# Side-chain replacements in a minibinder against an N-acetyltransferase domain-containing protein

A surface that mixes aromatic and aliphatic side chains with charges and backbone polar groups sets a binder two tasks: covering nonpolar patches and supplying partners for the polar groups it buries. The target, an N-acetyltransferase domain-containing protein, presents such a surface to an 83-residue minibinder. All structures and binding effects described here are computed, and none has been measured experimentally.

Target sequence: MSEFYSRAATVADMPFIMGEFEDGARKGHFYEEILTSKGGKTFEKQTRLAIKTNEQGQYSGHYIYILLRRSDDKKAGLIWFCAELDPTGAPRLELRAVSIVKELRGKGYGSMLVSDMIDSNPSQPMMAKCYVKSSQMADMLKRRGFHLFDTSPKGTQMLFRDPK

Starting binder sequence: MPRSFRDPAGEEGWDRAIELIREVVELLREAGRRLRARGYKIDVEELYFDGPFSWSVQFLMEFRDRAKKDPEIAEEFLREKSR

In silico complex, binder last:
């Protein structure tokens, strides 16, 4: 891949991460509490702690990668996955978020990031939670081996992927 | 585009995170049972399902240690999350 590269997030990436999550939350893709004063501060503190822990060479349980354009190092997107328990008590790698900056959307970059995560972790049981407005992401994940486990009263789809 | 994402957890780190998550989830379930016995409408499983709550290892350890000492820690968390 010559057009883009990725690296682990650093604390300096926090404004970019917050901007992408706030934009996505306004569009219904991410948890709306991020847009409240209290919820946004809590999200920022937890995310900053996870990133700082990783920078120090310690394990946080969270994996946050920034996608960058090679030509100018402009931030193009992010992907975030983490250790989690599913509702049955089984461990799964959760795809927590994927976001591509607005001007680069619709070109397959988000699905490429997701596919690389899946292909890099072939033996891991996985999960994702897709809000109602993220039905295209849910459909993409189903094409890549995820299946519907449950739907919340509000319409959020919980998807699982089991290793072959 | 990234060429691959390595398994980021390593076996030891993954196992530690999962065990901490289990401990915290059980503390929250216990708190939920106490609140429900007192008439609160608390569904711990619904909060995890509908909220993108993230738990770093360091936050899990801190919360676990506090919640073991003071039952109000987990109860207050649930009351705030269920608003």
């Amino acid at each position: 891949m010559s057009e883009f590269y990725s690296r682990a997030a650093t604390v300096a990436d926090m404004p970019f991460i917050m901007g992408e999550f706030e934009d996505g939350a306004r569009k219904g893709h991410f948890y709306e509490e991020i847009l409240t004063s209290k919820g946004g501060k809590t999200f920022e503190k937890q995310t900053r702690l996870a990133i700082k822990t990783n920078e120090q060479g310690q394990y946080s349980g969270h994996y946050i990668y920034i996608l960058l354009r090679r030509s100018d190092d402009k931030k193009a997107g992010l992907i975030w996955f983490c250790a989690e328990l599913d509702p049955t008590g089984a461990p799964r790698l959760e795809l927590r978020a994927v976001s591509i900056v607005k001007e680069l959307r619709g070109k397959g970059y988000g699905s490429m990031l997701v596919s690389d995560m899946i292909d890099s972790n072939p033996s891991q049981p996985m999960m994702a939670k897709c809000y109602v407005k993220s039905s295209q992401m849910a459909d993409m994940l189903k094409r890549r081996g995820f299946h519907l486990f449950d739907t919340s009263p509000k319409g959020t789809q919980m998807l699982f992927r089991d290793p072959k | 585009m990234p060429r691959s994402f390595r398994d980021p957890a390593g076996e030891e780190g993954w196992d530690r995170a999962i065990e901490l998550i289990r401990e915290v989830v059980e503390l929250l379930r216990e708190a939920g049972r106490r609140l429900r016995a007192r008439g609160y409408k608390i569904d711990v499983e619904e909060l995890y399902f509908d909220g993108p709550f993230s738990w770093s290892v360091q936050f899990l350890m801190e919360f676990r240690d506090r919640a073991k000492k003071d039952p109000e820690i987990a109860e207050e968390f649930l009351r705030e999350k269920s608003r």

Each design makes replacements in the incumbent, the best binder so far, and is compared with it.

## The central loop and its flanking helices

The first design combines I21V in helix 1 with S56K in the central loop, between helices 2 and 3, and predicted affinity is essentially unchanged. Valine keeps the isoleucine's contact with target Leu85, while lysine turns a marginal position into a salt bridge with target Glu33. The pose shifts, and binder Phe49 trades target Ser152 and Met158 for Asp86, so gains and losses may cancel. The starting design remains the incumbent.

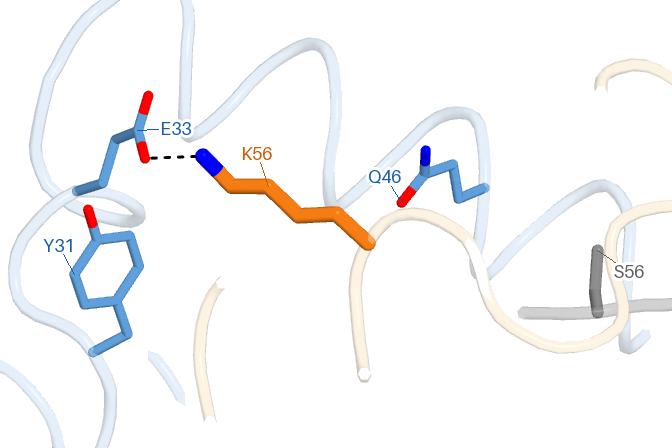
S56K near target Tyr31, Glu33 and Gln46, with the old binder overlaid on the new pose, the old side chain gray, the new one orange and target residues blue. The close-ups each come from a single predicted structure, whose polar contacts are dashed; some don't hold up in repeat predictions, and the text doesn't count them.

P52I, in the same loop, increases predicted affinity and is carried forward. Both side chains rest against target Tyr31, but binder Ser54 gains packing and a backbone hydrogen bond with target Arg96, and binder Arg6 gains a backbone bond to target Tyr65. Removing proline's ring constraint may let the loop settle more favorably.

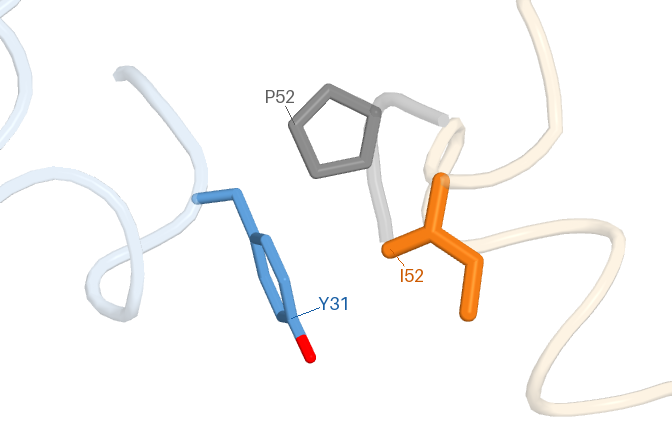
P52I beside target Tyr31, with the old binder overlaid on the new pose.

A17Y, S54E and V57L together give a predicted loss and are dropped. Tyr17 in helix 1 adds packing and a hydrogen bond to target His62, and binder Glu54 forms a salt bridge with target Arg96. However, the backbone bond to that arginine disappears, as does the one between binder position 57 and target Ser60. The added side-chain contacts may not compensate for this backbone pairing.

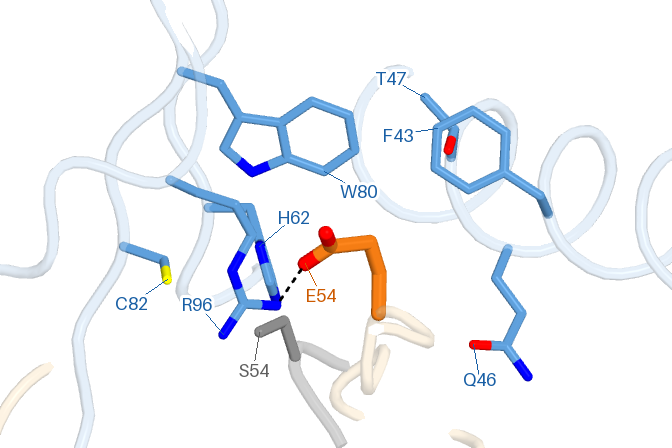
S54E among target Phe43, Trp80 and Arg96.

With W55A in the loop and Q58L in helix 3, the binder is predicted to bind more weakly, so the incumbent stands. Alanine preserves the tryptophan's contact with target Gln46 and its backbone bond to target His62. Leucine still touches target Leu49 but cannot make glutamine's hydrogen bond to target Thr53. That is a plausible cost, though either replacement could be responsible.

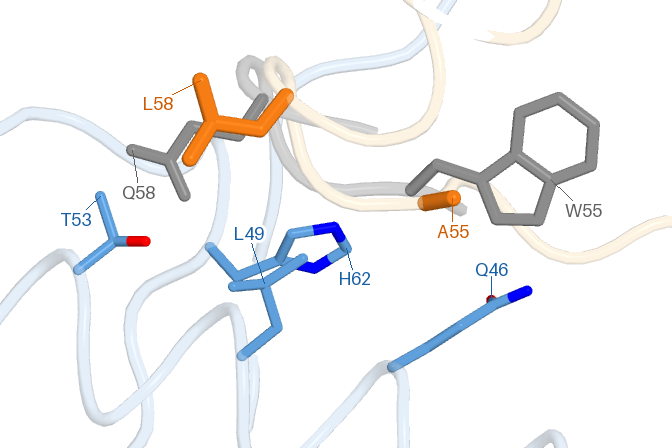
W55A and Q58L near target Gln46, Leu49, Thr53 and His62.

D50E, S54P and F59E yield a predicted gain, and all three enter the incumbent. In helix 2, Glu50 keeps the backbone bond to target Tyr131 and adds hydrogen bonds to target Ser152 and Thr156, presumably through its longer reach. Binder Pro54 gives up the backbone bond to target Arg96 but may stiffen the loop. Glu59 in helix 3 lies against target Gln46 and Leu49, which phenylalanine only grazes. Their separate contributions are unresolved.

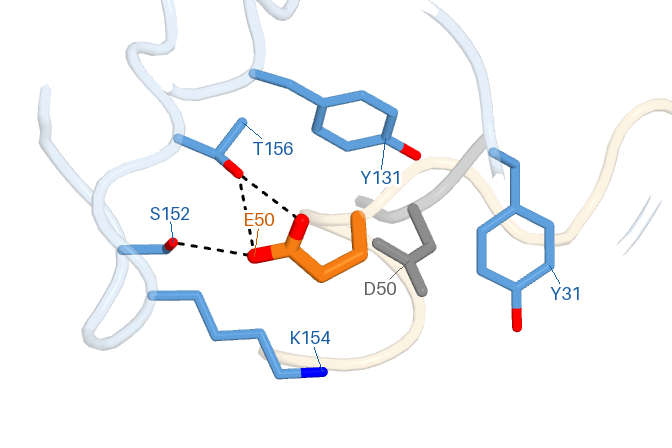
D50E near target Tyr131, Ser152, Lys154 and Thr156.

E50P alone sharply decreases predicted affinity and is discarded. Proline touches target Tyr31 but loses the bonds to target Tyr131, Ser152 and Thr156, while binder Tyr48 separates from target Glu84. Since proline has neither a backbone NH nor a polar side chain, the result suggests that hydrogen bonding here matters, although its ring may also distort the helix.

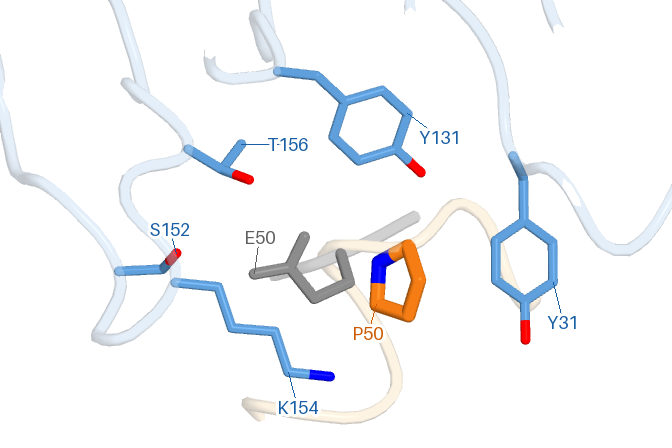
E50P near target Tyr31, Tyr131, Ser152 and Thr156.

## Helix 1 and the outlying contacts

Pairing W14V in helix 1 with K81N in helix 4 produces a large predicted loss, and neither is kept. Binder Trp14 spans target Ala83, Arg92, Leu93 and Gln124, whereas the small valine meets only target Tyr59. Neutral asparagine forfeits the lysine's salt bridge with target Glu33, and the pose shifts. Both lost attachments may contribute.

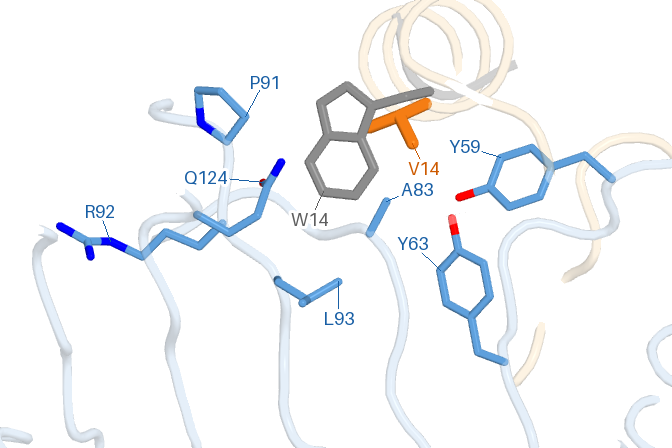
W14V among target Tyr59, Ala83, Arg92, Leu93 and Gln124.

The design carrying I18R, R22L and E80D is predicted to bind far more weakly and is set aside. In the incumbent, Ile18 contacts target Pro91, Arg22 lies along target Leu85 and bonds to the backbone of target Gly89, and Glu80 pairs with target Lys38. The variant cannot be placed reliably on the target, so the fate of these contacts is unknown.

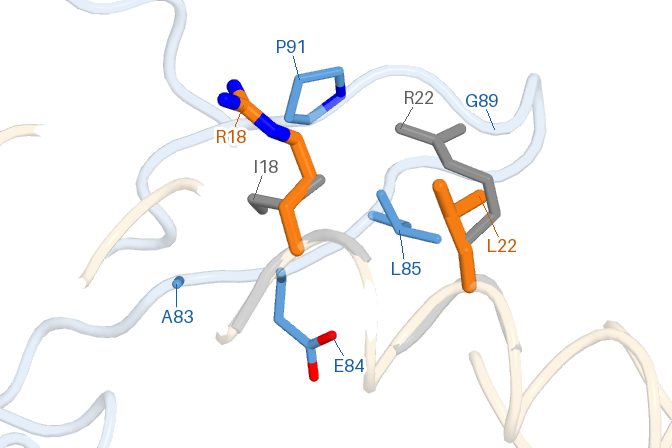
I18R and R22L near target Leu85, Gly89 and Pro91.

When D7E in the N-terminal loop accompanies A17K, predicted affinity decreases steeply, leaving the incumbent in place. Binder Asp7 scarcely reaches the target, while binder Ala17 sits against target Tyr59. A long, charged lysine may be hard to accommodate there, but without a dependable pose for the variant this remains conjecture.

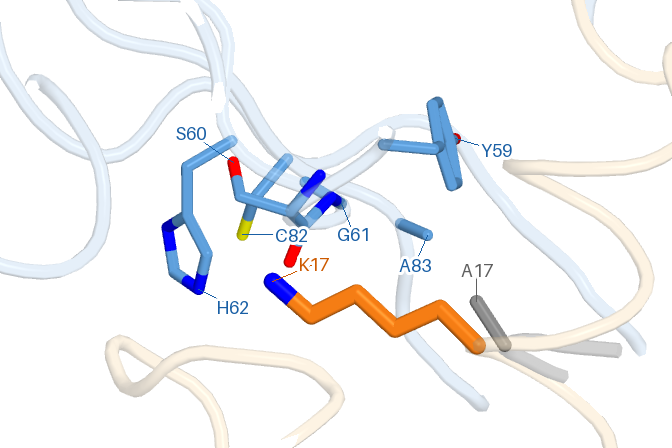
A17K near target Tyr59, His62 and Ala83, with the variant overlaid on the earlier pose.

## The N-terminal loop and helices 1 and 2

R3E, Y48L and E50D bring a predicted loss and are not retained. Binder Glu3 abandons the arginine's contacts with target Ser120. Binder Leu48 keeps the backbone bond to target Lys129 but lacks tyrosine's hydrogen bonds to target Glu84 and Leu85. The shorter Asp50 holds target Ser152 while losing Tyr131 and Thr156. A thinner polar network around helix 2 is a likely explanation.

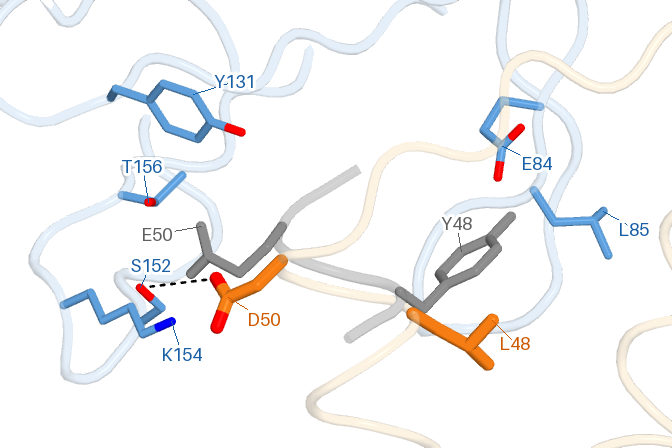
E50D and Y48L near target Glu84, Leu85, Tyr131, Ser152 and Thr156.

Predicted affinity decreases with W14F, I21L and F49D, and the incumbent is unchanged. Binder Phe14 reaches target Ala83 and Pro91 but misses Arg92, Leu93 and Gln124, while binder Leu21 stays on target Leu85. Binder Asp49 largely loses the phenylalanine's packing against a patch that includes target Ser152, Thr156 and Met158. Reduced coverage at either position 14 or 49 could account for the result.

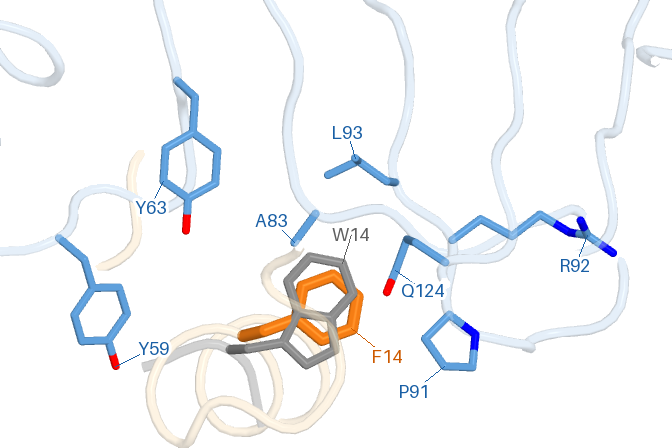
W14F among target Ala83, Pro91, Arg92, Leu93 and Gln124.

R3Y leaves predicted affinity about the same and is not adopted. Tyrosine exchanges arginine's bond to the backbone of target Ser120 for packing against target Tyr65, Phe81, Leu113, Asp116 and Met117. An aromatic ring suits this mostly nonpolar patch, and the contacts do not clearly explain the absence of a gain.

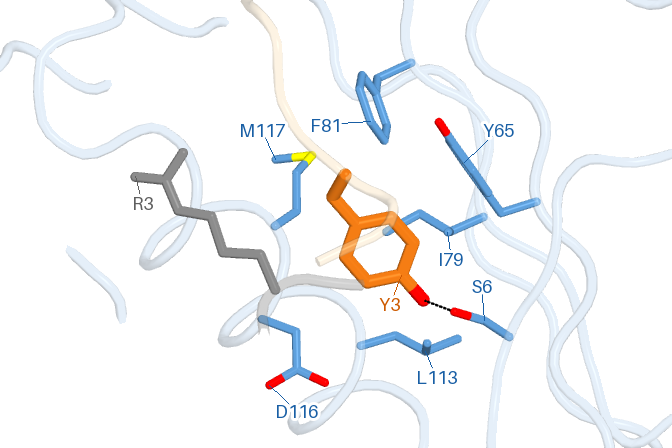
R3Y near target Tyr65, Phe81, Leu113 and Met117, with the old binder overlaid on the new pose.

Combining R3E with F49M gives a design that is predicted to bind more tightly and becomes the incumbent. Glu3 has no stable target contact, but neighboring binder Ser4 gains a backbone bond to target Tyr65. Methionine retains target Ser152, Thr156 and Met158 while releasing Asp150 and Thr151. Target Lys154 now forms a salt bridge with binder Glu46 and touches binder Glu50. The flexible methionine may help helix 2 seat itself, though neither replacement is tested alone.

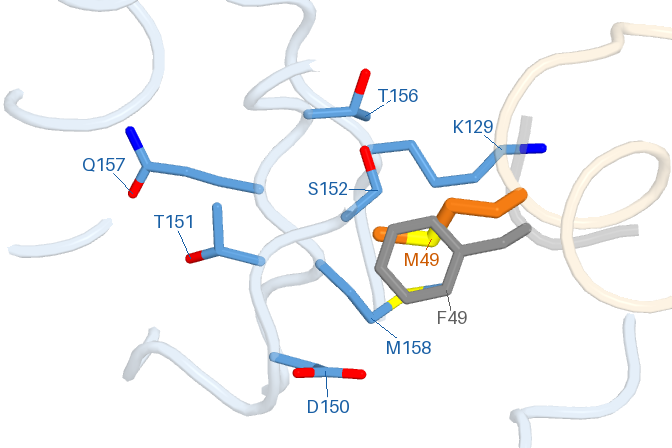
F49M near target Asp150, Ser152, Thr156 and Met158.

## Sites facing target Arg96 and Tyr59

I21K, M49E and P54D cause a large predicted loss and are rejected. Binder Lys21 pairs with target Glu84 but approaches the like charge of target Arg96. Binder Asp54 pairs with that arginine at the expense of proline's packing, which in the incumbent involves target Phe43, Gln46 and Trp80. Glu49 loses the methionine's contacts, and binder Glu50 loses its bonds to target Ser152 and Thr156. The new salt bridges apparently cannot repay these costs.

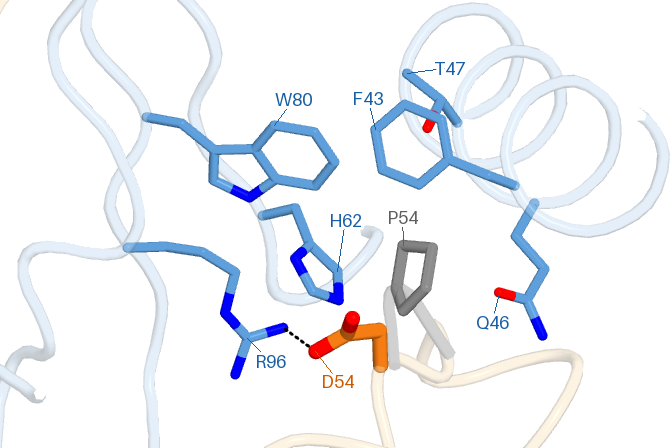
P54D among target Phe43, Gln46, Trp80 and Arg96.

E11Q, in the loop before helix 1, decreases predicted affinity and is not carried forward. Glutamate's contact with target Tyr59 disappears, and binder Ile52 loses its packing against target Phe30, Trp80 and Arg96. Removing the charge may alter how the binder sits, but the contacts do not show how the effect reaches Ile52.

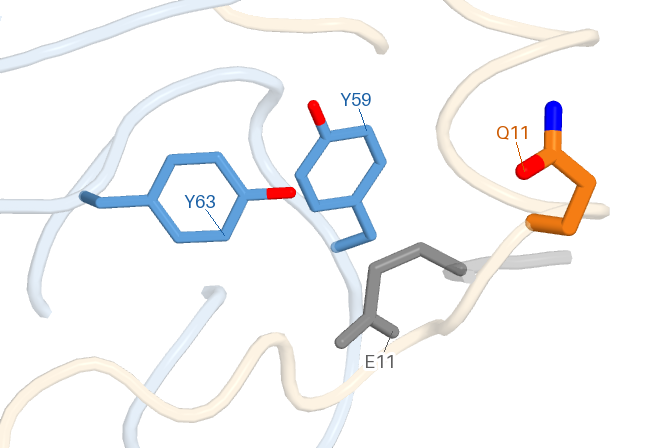
E11Q near target Tyr59 and Tyr63.

## The interface as a whole

The best design carries R3E, F49M, D50E, P52I, S54P and F59E. It is predicted to bind far more tightly than the starting binder, and its interface is modelled with confidence.

Final binder sequence: MPESFRDPAGEEGWDRAIELIREVVELLREAGRRLRARGYKIDVEELYMEGIFPWSVQELMEFRDRAKKDPEIAEEFLREKSR

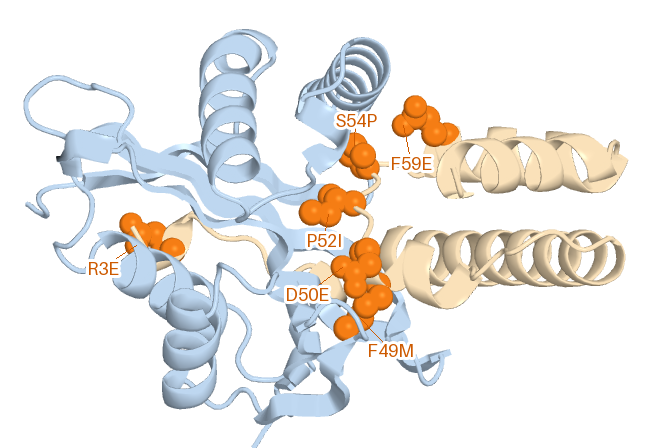
The final complex, with the target pale blue, the binder pale orange and side chains that differ from the start as orange spheres.

The predictions favor a binder whose central segment combines backbone hydrogen bonds with nonpolar packing. Single replacements support Glu50, which bonds to target Tyr131, Ser152 and Thr156, Ile52 amid the target's aromatic side chains, and Glu11 beside target Tyr59. Combined replacements point, less certainly, to a large aromatic Trp14, a small Ala17, a hydrogen-bonding Tyr48, a nonpolar Met49 and a compact Pro54. The favored design also keeps Phe5 on the patch around target Phe81, Ile18, Ile21 and Arg22 around target Leu85 and Pro91, and Val57 paired with the backbone of target Ser60.

The predictions disfavor proline at position 50. They also disfavor designs that shrink Trp14, enlarge Ala17 or put acidic side chains at positions 49 or 54, even when a new salt bridge appears.